# Shaping a minibinder against a Haloglomus redoxin

A cysteine, just after two consecutive tyrosines in a loop, marked this site on a redoxin domain-containing protein from Haloglomus. The binder was a 74-residue design whose first two helices faced the site.

Target sequence: MSHTEDTHELVGEPAPAIAAPNVGAGPDRFDFDALDDETDAVVLVLMRDYYCTKCQAQADRLADRYEAFRERGAEVVAVLPEPTDRARGWADVPYPLLADPEKAFAEGYDQPTKYGALGKLSDFAGRMPEAVVVDITDDPEIAYVHQGDGFGDRPSEAELLEVVDEVAA

Starting binder: DQAFIDRMRAHLDGILAFIRNAKREIGDINSPEYQMFKDDMRELILEIRLMFEDRGLSTKLVDEHEAAFERIAN

Here is the predicted structure of the unmutated complex.
């Protein structure tokens, strides 16, 4: 399946440095430079929208495995392309949850859209999920991209942990 | 439950609006792109139905939207 490959044209490219308000755990503002010295990787999960129940389920599964990510030097960061008032309380997670109403993360990380021009007729139907692992041991660099080709086309938590293990090595 | 129902009604209403617009814009209703789009919208409706069922809520709202979706889409 074309979007389940862990090798992607963005892999090896500089990771866009995008700051955003955080309504989840941690400081009120997210930035790669604000992460502690123990963090070597960031798992960025770009969600579809406020209504996405599969996104909320993924956020919960990542929360269940959060300690495993932290043990490997990875932070988990979820991004919701919604204003702060919608993002606050969207999920109860132990990691950052970013409000990104201008869709800066979607643009910066080339979050996929589906259905071409038809997808632009709605705020929810065209945007697909994406997961990115960013290596921040030096200048931030994209180490992994999974761009979904459907509402449920997402990497498993185990797959993300394997990628993080490779970065931490 | 009422906040959840209101959110899901808005989602279902959005799906109906979307299929109306997509059908108007599509040049060939038999195209693989339109068929894939219909199937994906059916998946969303099914997911919403399962959430209502899991909460023990009446599925009447979902039933009505699903029927409207099928009338519009086909």
């Amino acid at each position: 399946m074309s979007h389940t490959e862990d090798t992607h044209e963005l892999v090896g490219e500089p990771a866009p440095a995008i700051a955003a308000p955080n309504v989840g755990a941690g400081p009120d503002r997210f930035d790669f430079d604000a992460l502690d010295d123990e963090t070597d990787a960031v798992v960025l999960v770009l969600m579809r929208d406020y209504y996405c129940t599969k996104c909320q389920a993924q956020a919960d599964r990542l929360a269940d495995r959060y300690e495993a990510f932290r043990e490997r030097g990875a932070e988990v960061v979820a991004v919701l392309p919604e204003p702060t008032d919608r993002a606050r309380g969207w999920a109860d997670v132990p990691y950052p949850l970013l409000a990104d109403p201008e869709k800066a993360f979607a643009e910066g990380y080339d979050q996929p859209t589906k259905y071409g021009a038809l997808g632009k007729l709605s705020d929810f139907a065209g945007r697909m999920p994406e997961a990115v692992v960013v290596d921040i041991t030096d200048d931030p660099e994209i180490a992994y991209v999974h761009q979904g080709d459907g509402f449920g086309d997402r990497p498993s938590e185990a797959e993300l942990l394997e990628v993080v293990d490779e970065v931490a090595a | 439950d009422q906040a959840f129902i209101d959110r899901m009604r808005a989602h279902l209403d959005g799906i109906l609006a979307f299929i109306r617009n997509a059908k108007r814009e599509i040049g060939d209703i038999n195209s693989p792109e339109y068929q894939m789009f219909k199937d994906d919208m059916r998946e969303l409706i099914l997911e919403i139905r399962l959430m209502f069922e899991d909460r023990g809520l009446s599925t009447k709202l979902v039933d009505e939207h699903e029927a409207a979706f099928e009338r519009i889409a086909n």

All structures here were computed, and every verdict on binding was a prediction from a modeled interface, not a measurement. Each candidate carried substitutions in the binder and was compared with the reference, the best design up to that point.

## Isoleucine in place of Met41

Met41, on the binder's second helix, rested against target Ala125. Isoleucine was predicted to be tolerated, without a gain, and the reference stood. It only grazed target Phe151, but nearby binder residues picked up contacts with target Tyr115, perhaps compensating.

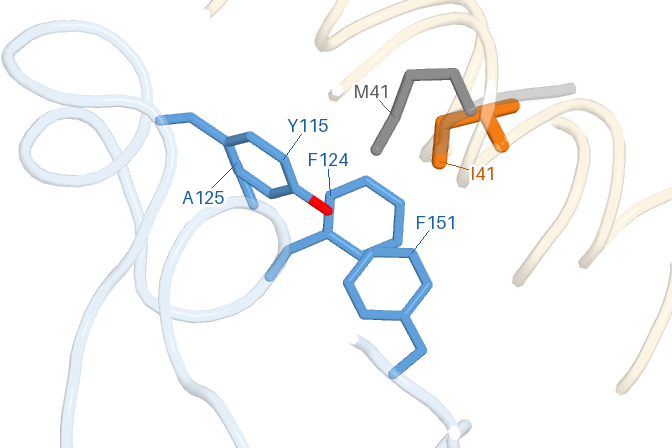
Isoleucine (new side chain, orange) in place of Met41 (old, gray), near target Ala125 and Phe151 (blue). The close-ups each come from a single predicted structure, whose polar contacts are dashed; only those that persist from model to model count as bonds in the text.

## Histidine in place of Arg7

Arg7, on the first helix, lay against target Tyr50 and Tyr51. The histidine candidate was a poorer predicted binder. Its pose was uncertain, but the shorter side chain may have struggled to reach those rings.

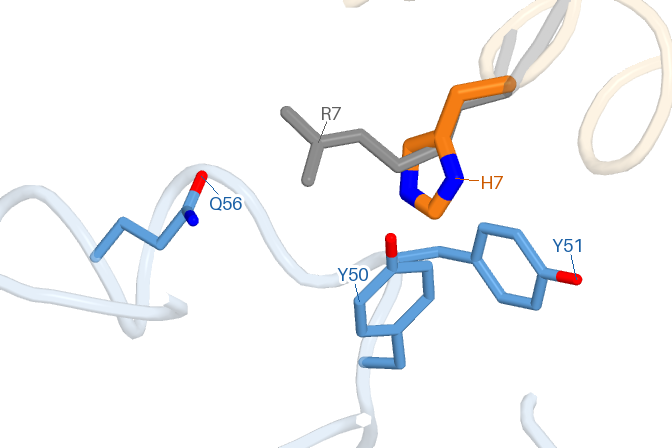
Histidine in place of Arg7, overlaid on the reference pose, with target Tyr50 and Tyr51.

## Serine in place of Met41

This substitution shortened the side chain touching target Ala125. It was predicted to impair binding, and no reliable pose emerged. Since isoleucine had been tolerated, the position probably needed nonpolar bulk.

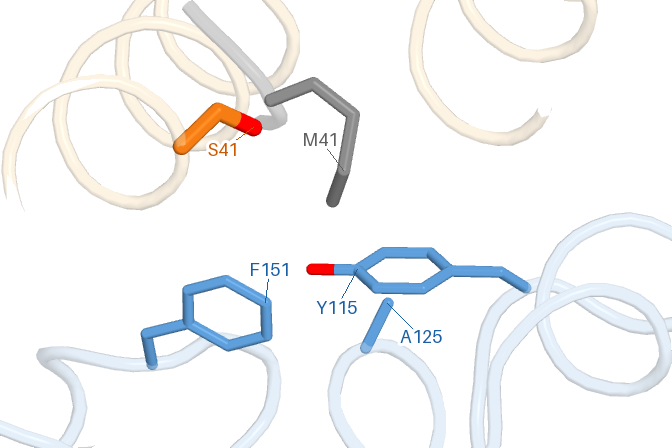
Serine in place of Met41, with target Tyr115, Ala125 and Phe151.

## Phenylalanine in place of Asn21

Asn21 touched target Leu121 from the first helix. With phenylalanine there, the design was predicted to bind more weakly. A ring beside a leucine sounds compatible, and the uncertain model left the loss unexplained.

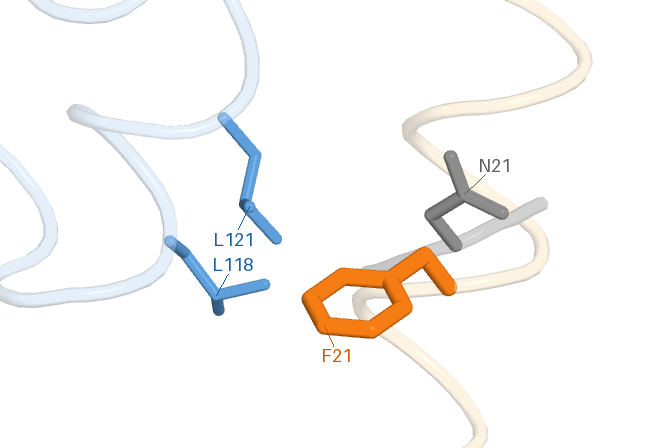
Phenylalanine in place of Asn21, with target Leu118 and Leu121.

## Lysine in place of Arg7, phenylalanine in place of Asp40

Arg7 met the paired target tyrosines, while Asp40 formed a salt bridge with target Lys114, hydrogen-bonded to Tyr115 and touched Phe151. Together the substitutions were predicted to destabilize the complex. No pose was dependable; phenylalanine could not supply aspartate's polar bonds, though lysine may have contributed.

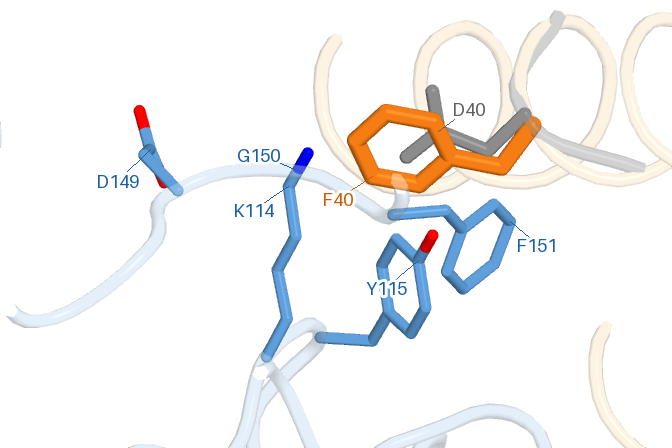
Phenylalanine in place of Asp40, overlaid on the reference pose, with target Lys114 and Tyr115.

## Glutamine in place of Asp40

Here only the partner of target Lys114 and Tyr115 changed. Glutamine was predicted to be damaging, and the binder could not be placed reliably. An amide can hydrogen-bond, so aspartate's charge or shorter reach probably mattered.

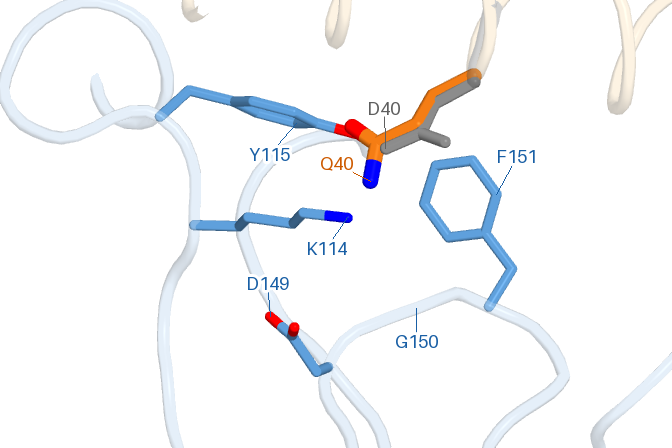
Glutamine in place of Asp40, overlaid on the reference pose, with target Lys114 and Tyr115.

## Tryptophan in place of Phe37

Phe37, on the second helix, leaned on target Tyr115. Tryptophan was predicted to improve binding, and this candidate became the reference. It kept that contact, while binder Phe18 also reached Tyr115 and Asn21 met target Leu118. The benefit may have come from neighbors repacking.

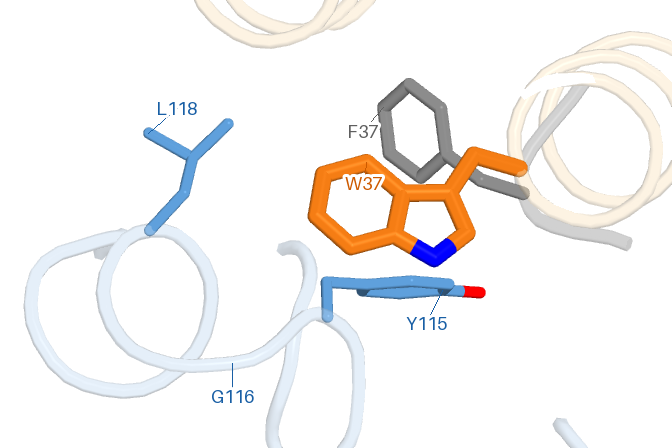
Tryptophan in place of Phe37, with target Tyr115 and Leu118.

## Threonine in place of Ile15

Ile15 only brushed target Phe124 in the new reference. The threonine version was predicted to bind more weakly, with an unresolved pose. A smaller, polar side chain may have suited the aromatic surface or the binder's own packing less well.

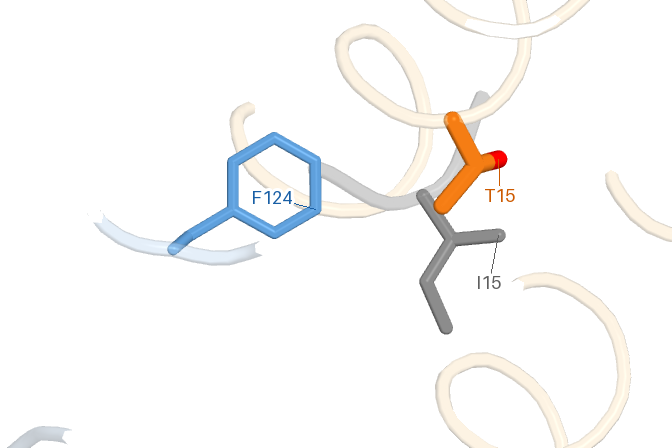
Threonine in place of Ile15, beside target Phe124.

## Valine in place of Trp37, leucine in place of Asp40

Both old residues contacted target Tyr115, and Asp40 also paired with Lys114. This candidate was a far poorer predicted binder and lacked a trustworthy pose. Losing aspartate was a plausible cause, given the glutamine result, but valine's share could not be separated.

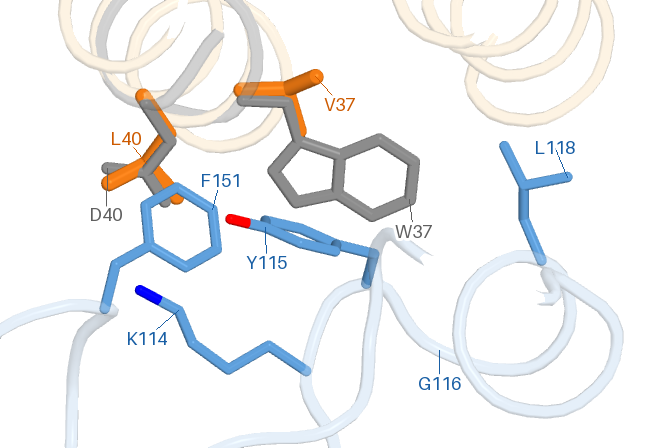
Valine and leucine in place of Trp37 and Asp40, overlaid on the reference pose, with target Lys114 and Tyr115.

## Arginine in place of Met41, valine in place of Leu44

Both old side chains touched target Phe151, and Met41 now reached Tyr115 too. The pair was predicted to be severely damaging. The model was inconclusive, but adding charge and trimming a leucine could each have spoiled nonpolar packing.

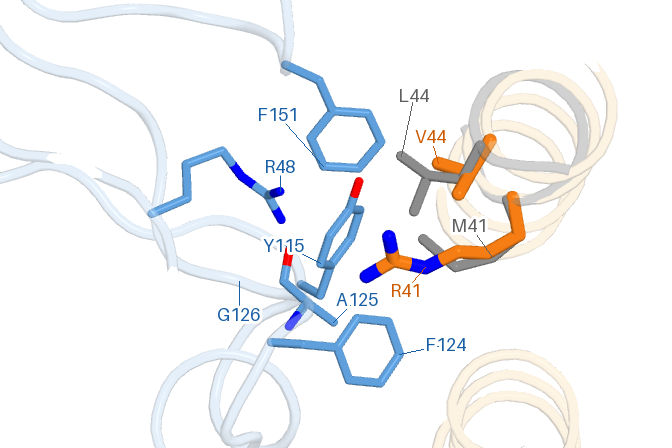
Arginine and valine in place of Met41 and Leu44, overlaid on the reference pose, with target Tyr115 and Phe151.

## Histidine in place of Leu44

Leu44 sat against target Phe151. Histidine alone was predicted to impair binding greatly. Although its placement was unclear, a polar ring was probably a poor match for this greasy patch.

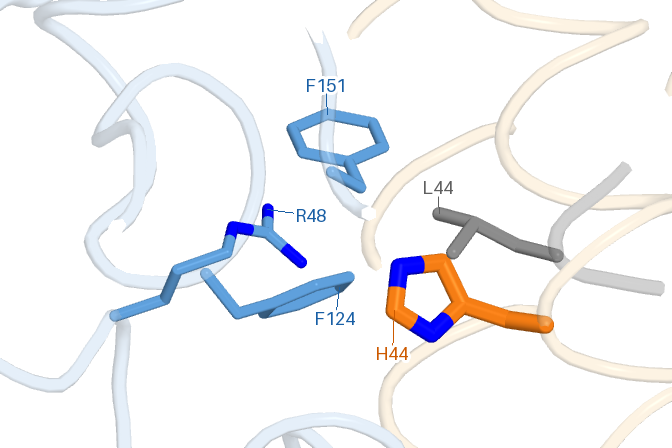
Histidine in place of Leu44, with target Phe124 and Phe151.

## Lysine in place of Glu43, arginine in place of Glu47

Glu43 skimmed target Lys54 and Phe151; Glu47 hydrogen-bonded to Thr53 and touched Lys54. Reversing both charges was predicted to destabilize the complex. No firm pose resulted, though repulsion from target Lys54 was a reasonable suspect.

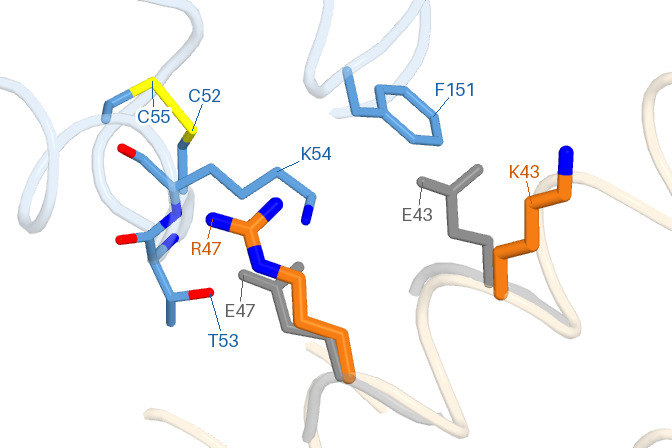
Lysine and arginine in place of Glu43 and Glu47, overlaid on the reference pose, with target Thr53 and Lys54.

## Arginine in place of His11, asparagine in place of Met51

His11 touched target Tyr51 and Phe124 and hydrogen-bonded to the Tyr51 backbone, while binder Met51 rested on target Thr53. The candidate was predicted to bind much more tightly and became the reference.

The pose shifted. Arg11 kept both aromatic contacts and formed a salt bridge with target Asp49, Asn51 took up a hydrogen bond to the target Tyr51 backbone, and binder Phe4 joined that tyrosine. Gripping this loop from both helices may explain the gain, which neither substitution could claim alone.

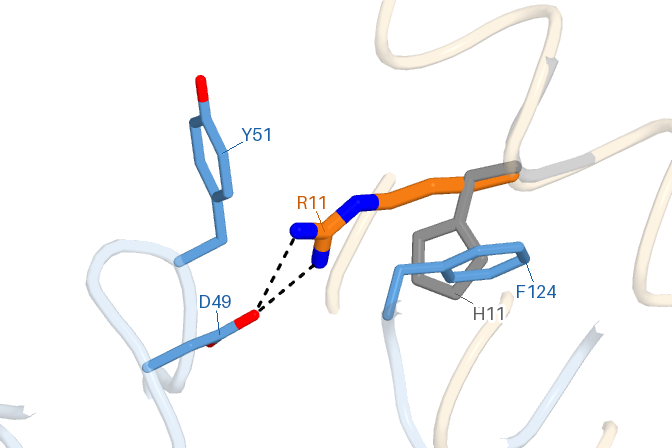
Arginine in place of His11, the old binder overlaid on the new pose, with target Asp49, Tyr51 and Phe124.

## Methionine in place of Arg11, asparagine in place of Glu47

Arg11 paired with target Asp49. Glu47 now paired with target Arg48 and touched Tyr51 and Cys52, but lay near the like-charged Asp49. Predicted binding was about unchanged, so the reference stayed.

In another shifted pose, Met11 met target Leu118, Leu121, Ser122 and Phe124, and Asn47 hydrogen-bonded to the Tyr51 backbone. These contacts apparently offset the lost salt bridges.

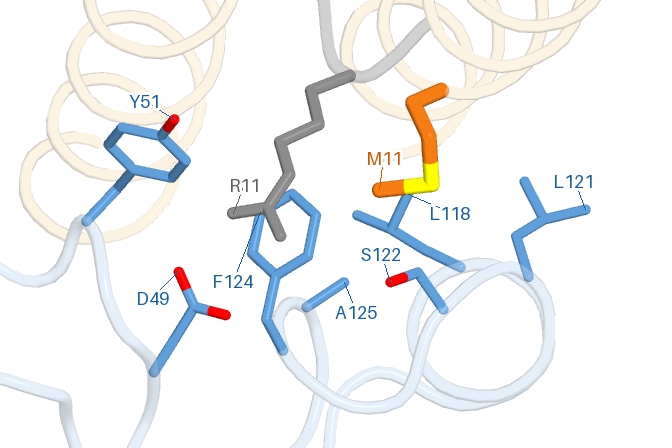
Methionine in place of Arg11, with target Asp49, Leu118, Leu121 and Phe124.

## Alanine in place of Gly14, valine in place of Trp37

Gly14 hardly reached target Leu121 and Phe124, and Trp37 by now only grazed Tyr115. The combination was predicted to be advantageous and was carried forward as the reference.

Ala14 and binder Ile15 settled against target Phe124, and Val37 against Tyr115. Alanine may have filled a gap and steadied the helix, though the credit could not be divided. Valine's presence here cast further suspicion on Leu40 in the earlier pairing.

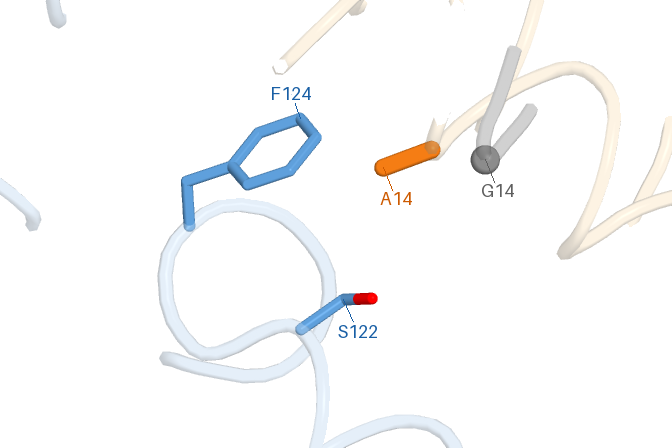
Alanine in place of Gly14, with target Ser122 and Phe124.

## Proline in place of Arg11

Arg11 bridged to target Asp49 and lay against Tyr51 and Phe124. With proline, the design was predicted to bind far more weakly. The aromatic contacts survived, but the salt bridge vanished, as did binder Phe4's contact and Arg7's hydrogen bond with target Tyr51. Proline probably also strained the helix.

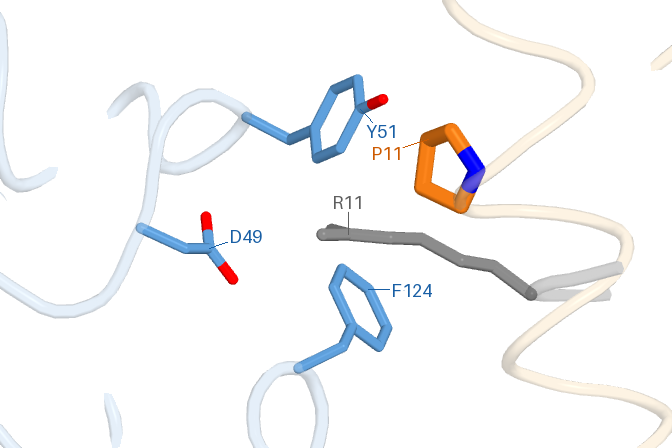
Proline in place of Arg11, with target Asp49, Tyr51 and Phe124.

## Methionine in place of Asn51, alanine in place of Glu66

Binder Asn51 hydrogen-bonded to the target Tyr51 backbone; Glu66, on the third helix, had no lasting target contact. The substitutions were predicted to destabilize the complex sharply. Met51 returned to target Thr53 without that bond, and Ala66 also stayed clear of the target. Losing asparagine was the likelier cause, though an indirect effect of alanine remained possible.

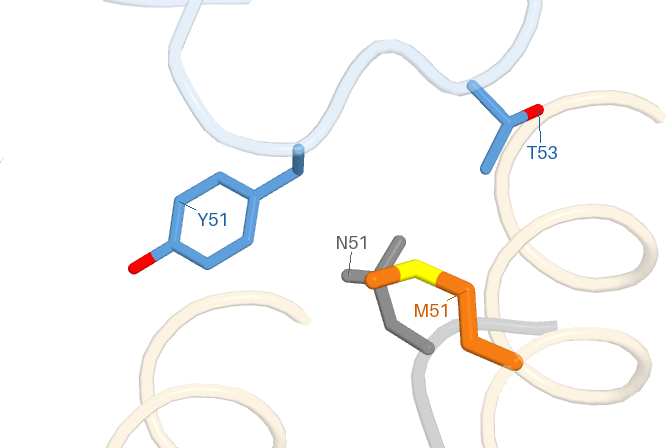
Methionine in place of Asn51, with target Tyr51 and Thr53.

## Glutamate in place of both Arg11 and Asn21

Arg11 held target Asp49, and Asn21 touched target Leu118. This was a much poorer predicted binder. Glu21 kept its contact, while Glu11 retained target Phe124 and hydrogen-bonded to Ser122 but left Asp49 and Tyr51. An acid near Asp49 was probably unwelcome, although Glu21 may have shared the blame.

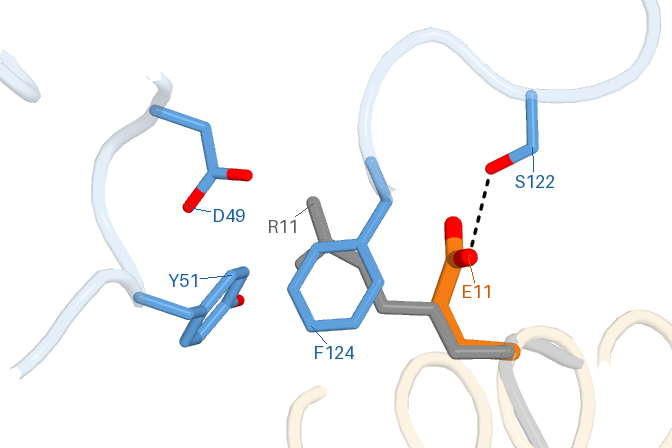
Glutamate in place of Arg11, with target Asp49, Tyr51, Ser122 and Phe124.

## The resulting design

The best design carried arginine in place of His11, alanine in place of Gly14, valine in place of Phe37 and asparagine in place of Met51. It was predicted to bind much more tightly than the start, with a confidently modeled interface.

Final binder: DQAFIDRMRARLDAILAFIRNAKREIGDINSPEYQMVKDDMRELILEIRLNFEDRGLSTKLVDEHEAAFERIAN

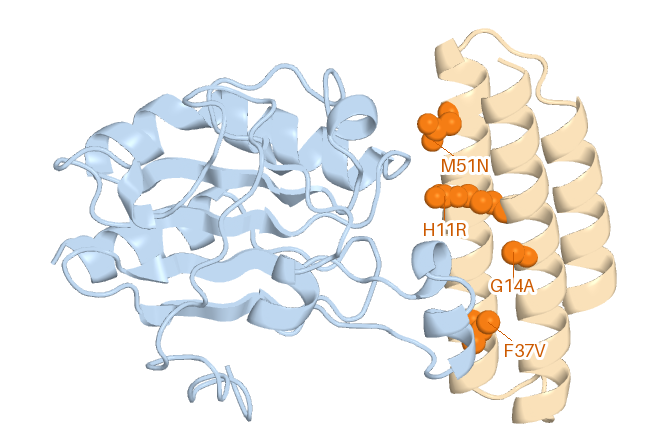
The final complex, with the target pale blue, the binder pale orange and side chains that differ from the start as orange spheres.

## What this target wanted

The predictions favored polar anchors around a nonpolar center. Binder Asp40 engaged target Lys114 and Tyr115, and every candidate replacing it fared worse. Around target Asp49 and Tyr51, they favored binder Arg11 together with Asn51, although methionine at 11 was tolerated alongside asparagine at 47.

The center suited nonpolar binder residues: Ala14 and Ile15 against target Phe124, Phe18 against Tyr115 and Leu118, Val37 against Tyr115, and Leu44 against Phe124 and Phe151. Position 41 accepted methionine or isoleucine.

The predictions argued against histidine at binder position 7, proline at 11, phenylalanine at 21, and the polar replacements tried at 15, 41 and 44. On evidence from paired substitutions only, they also discouraged an acid at 11, positive charges at 43 and 47, and giving up Asn51.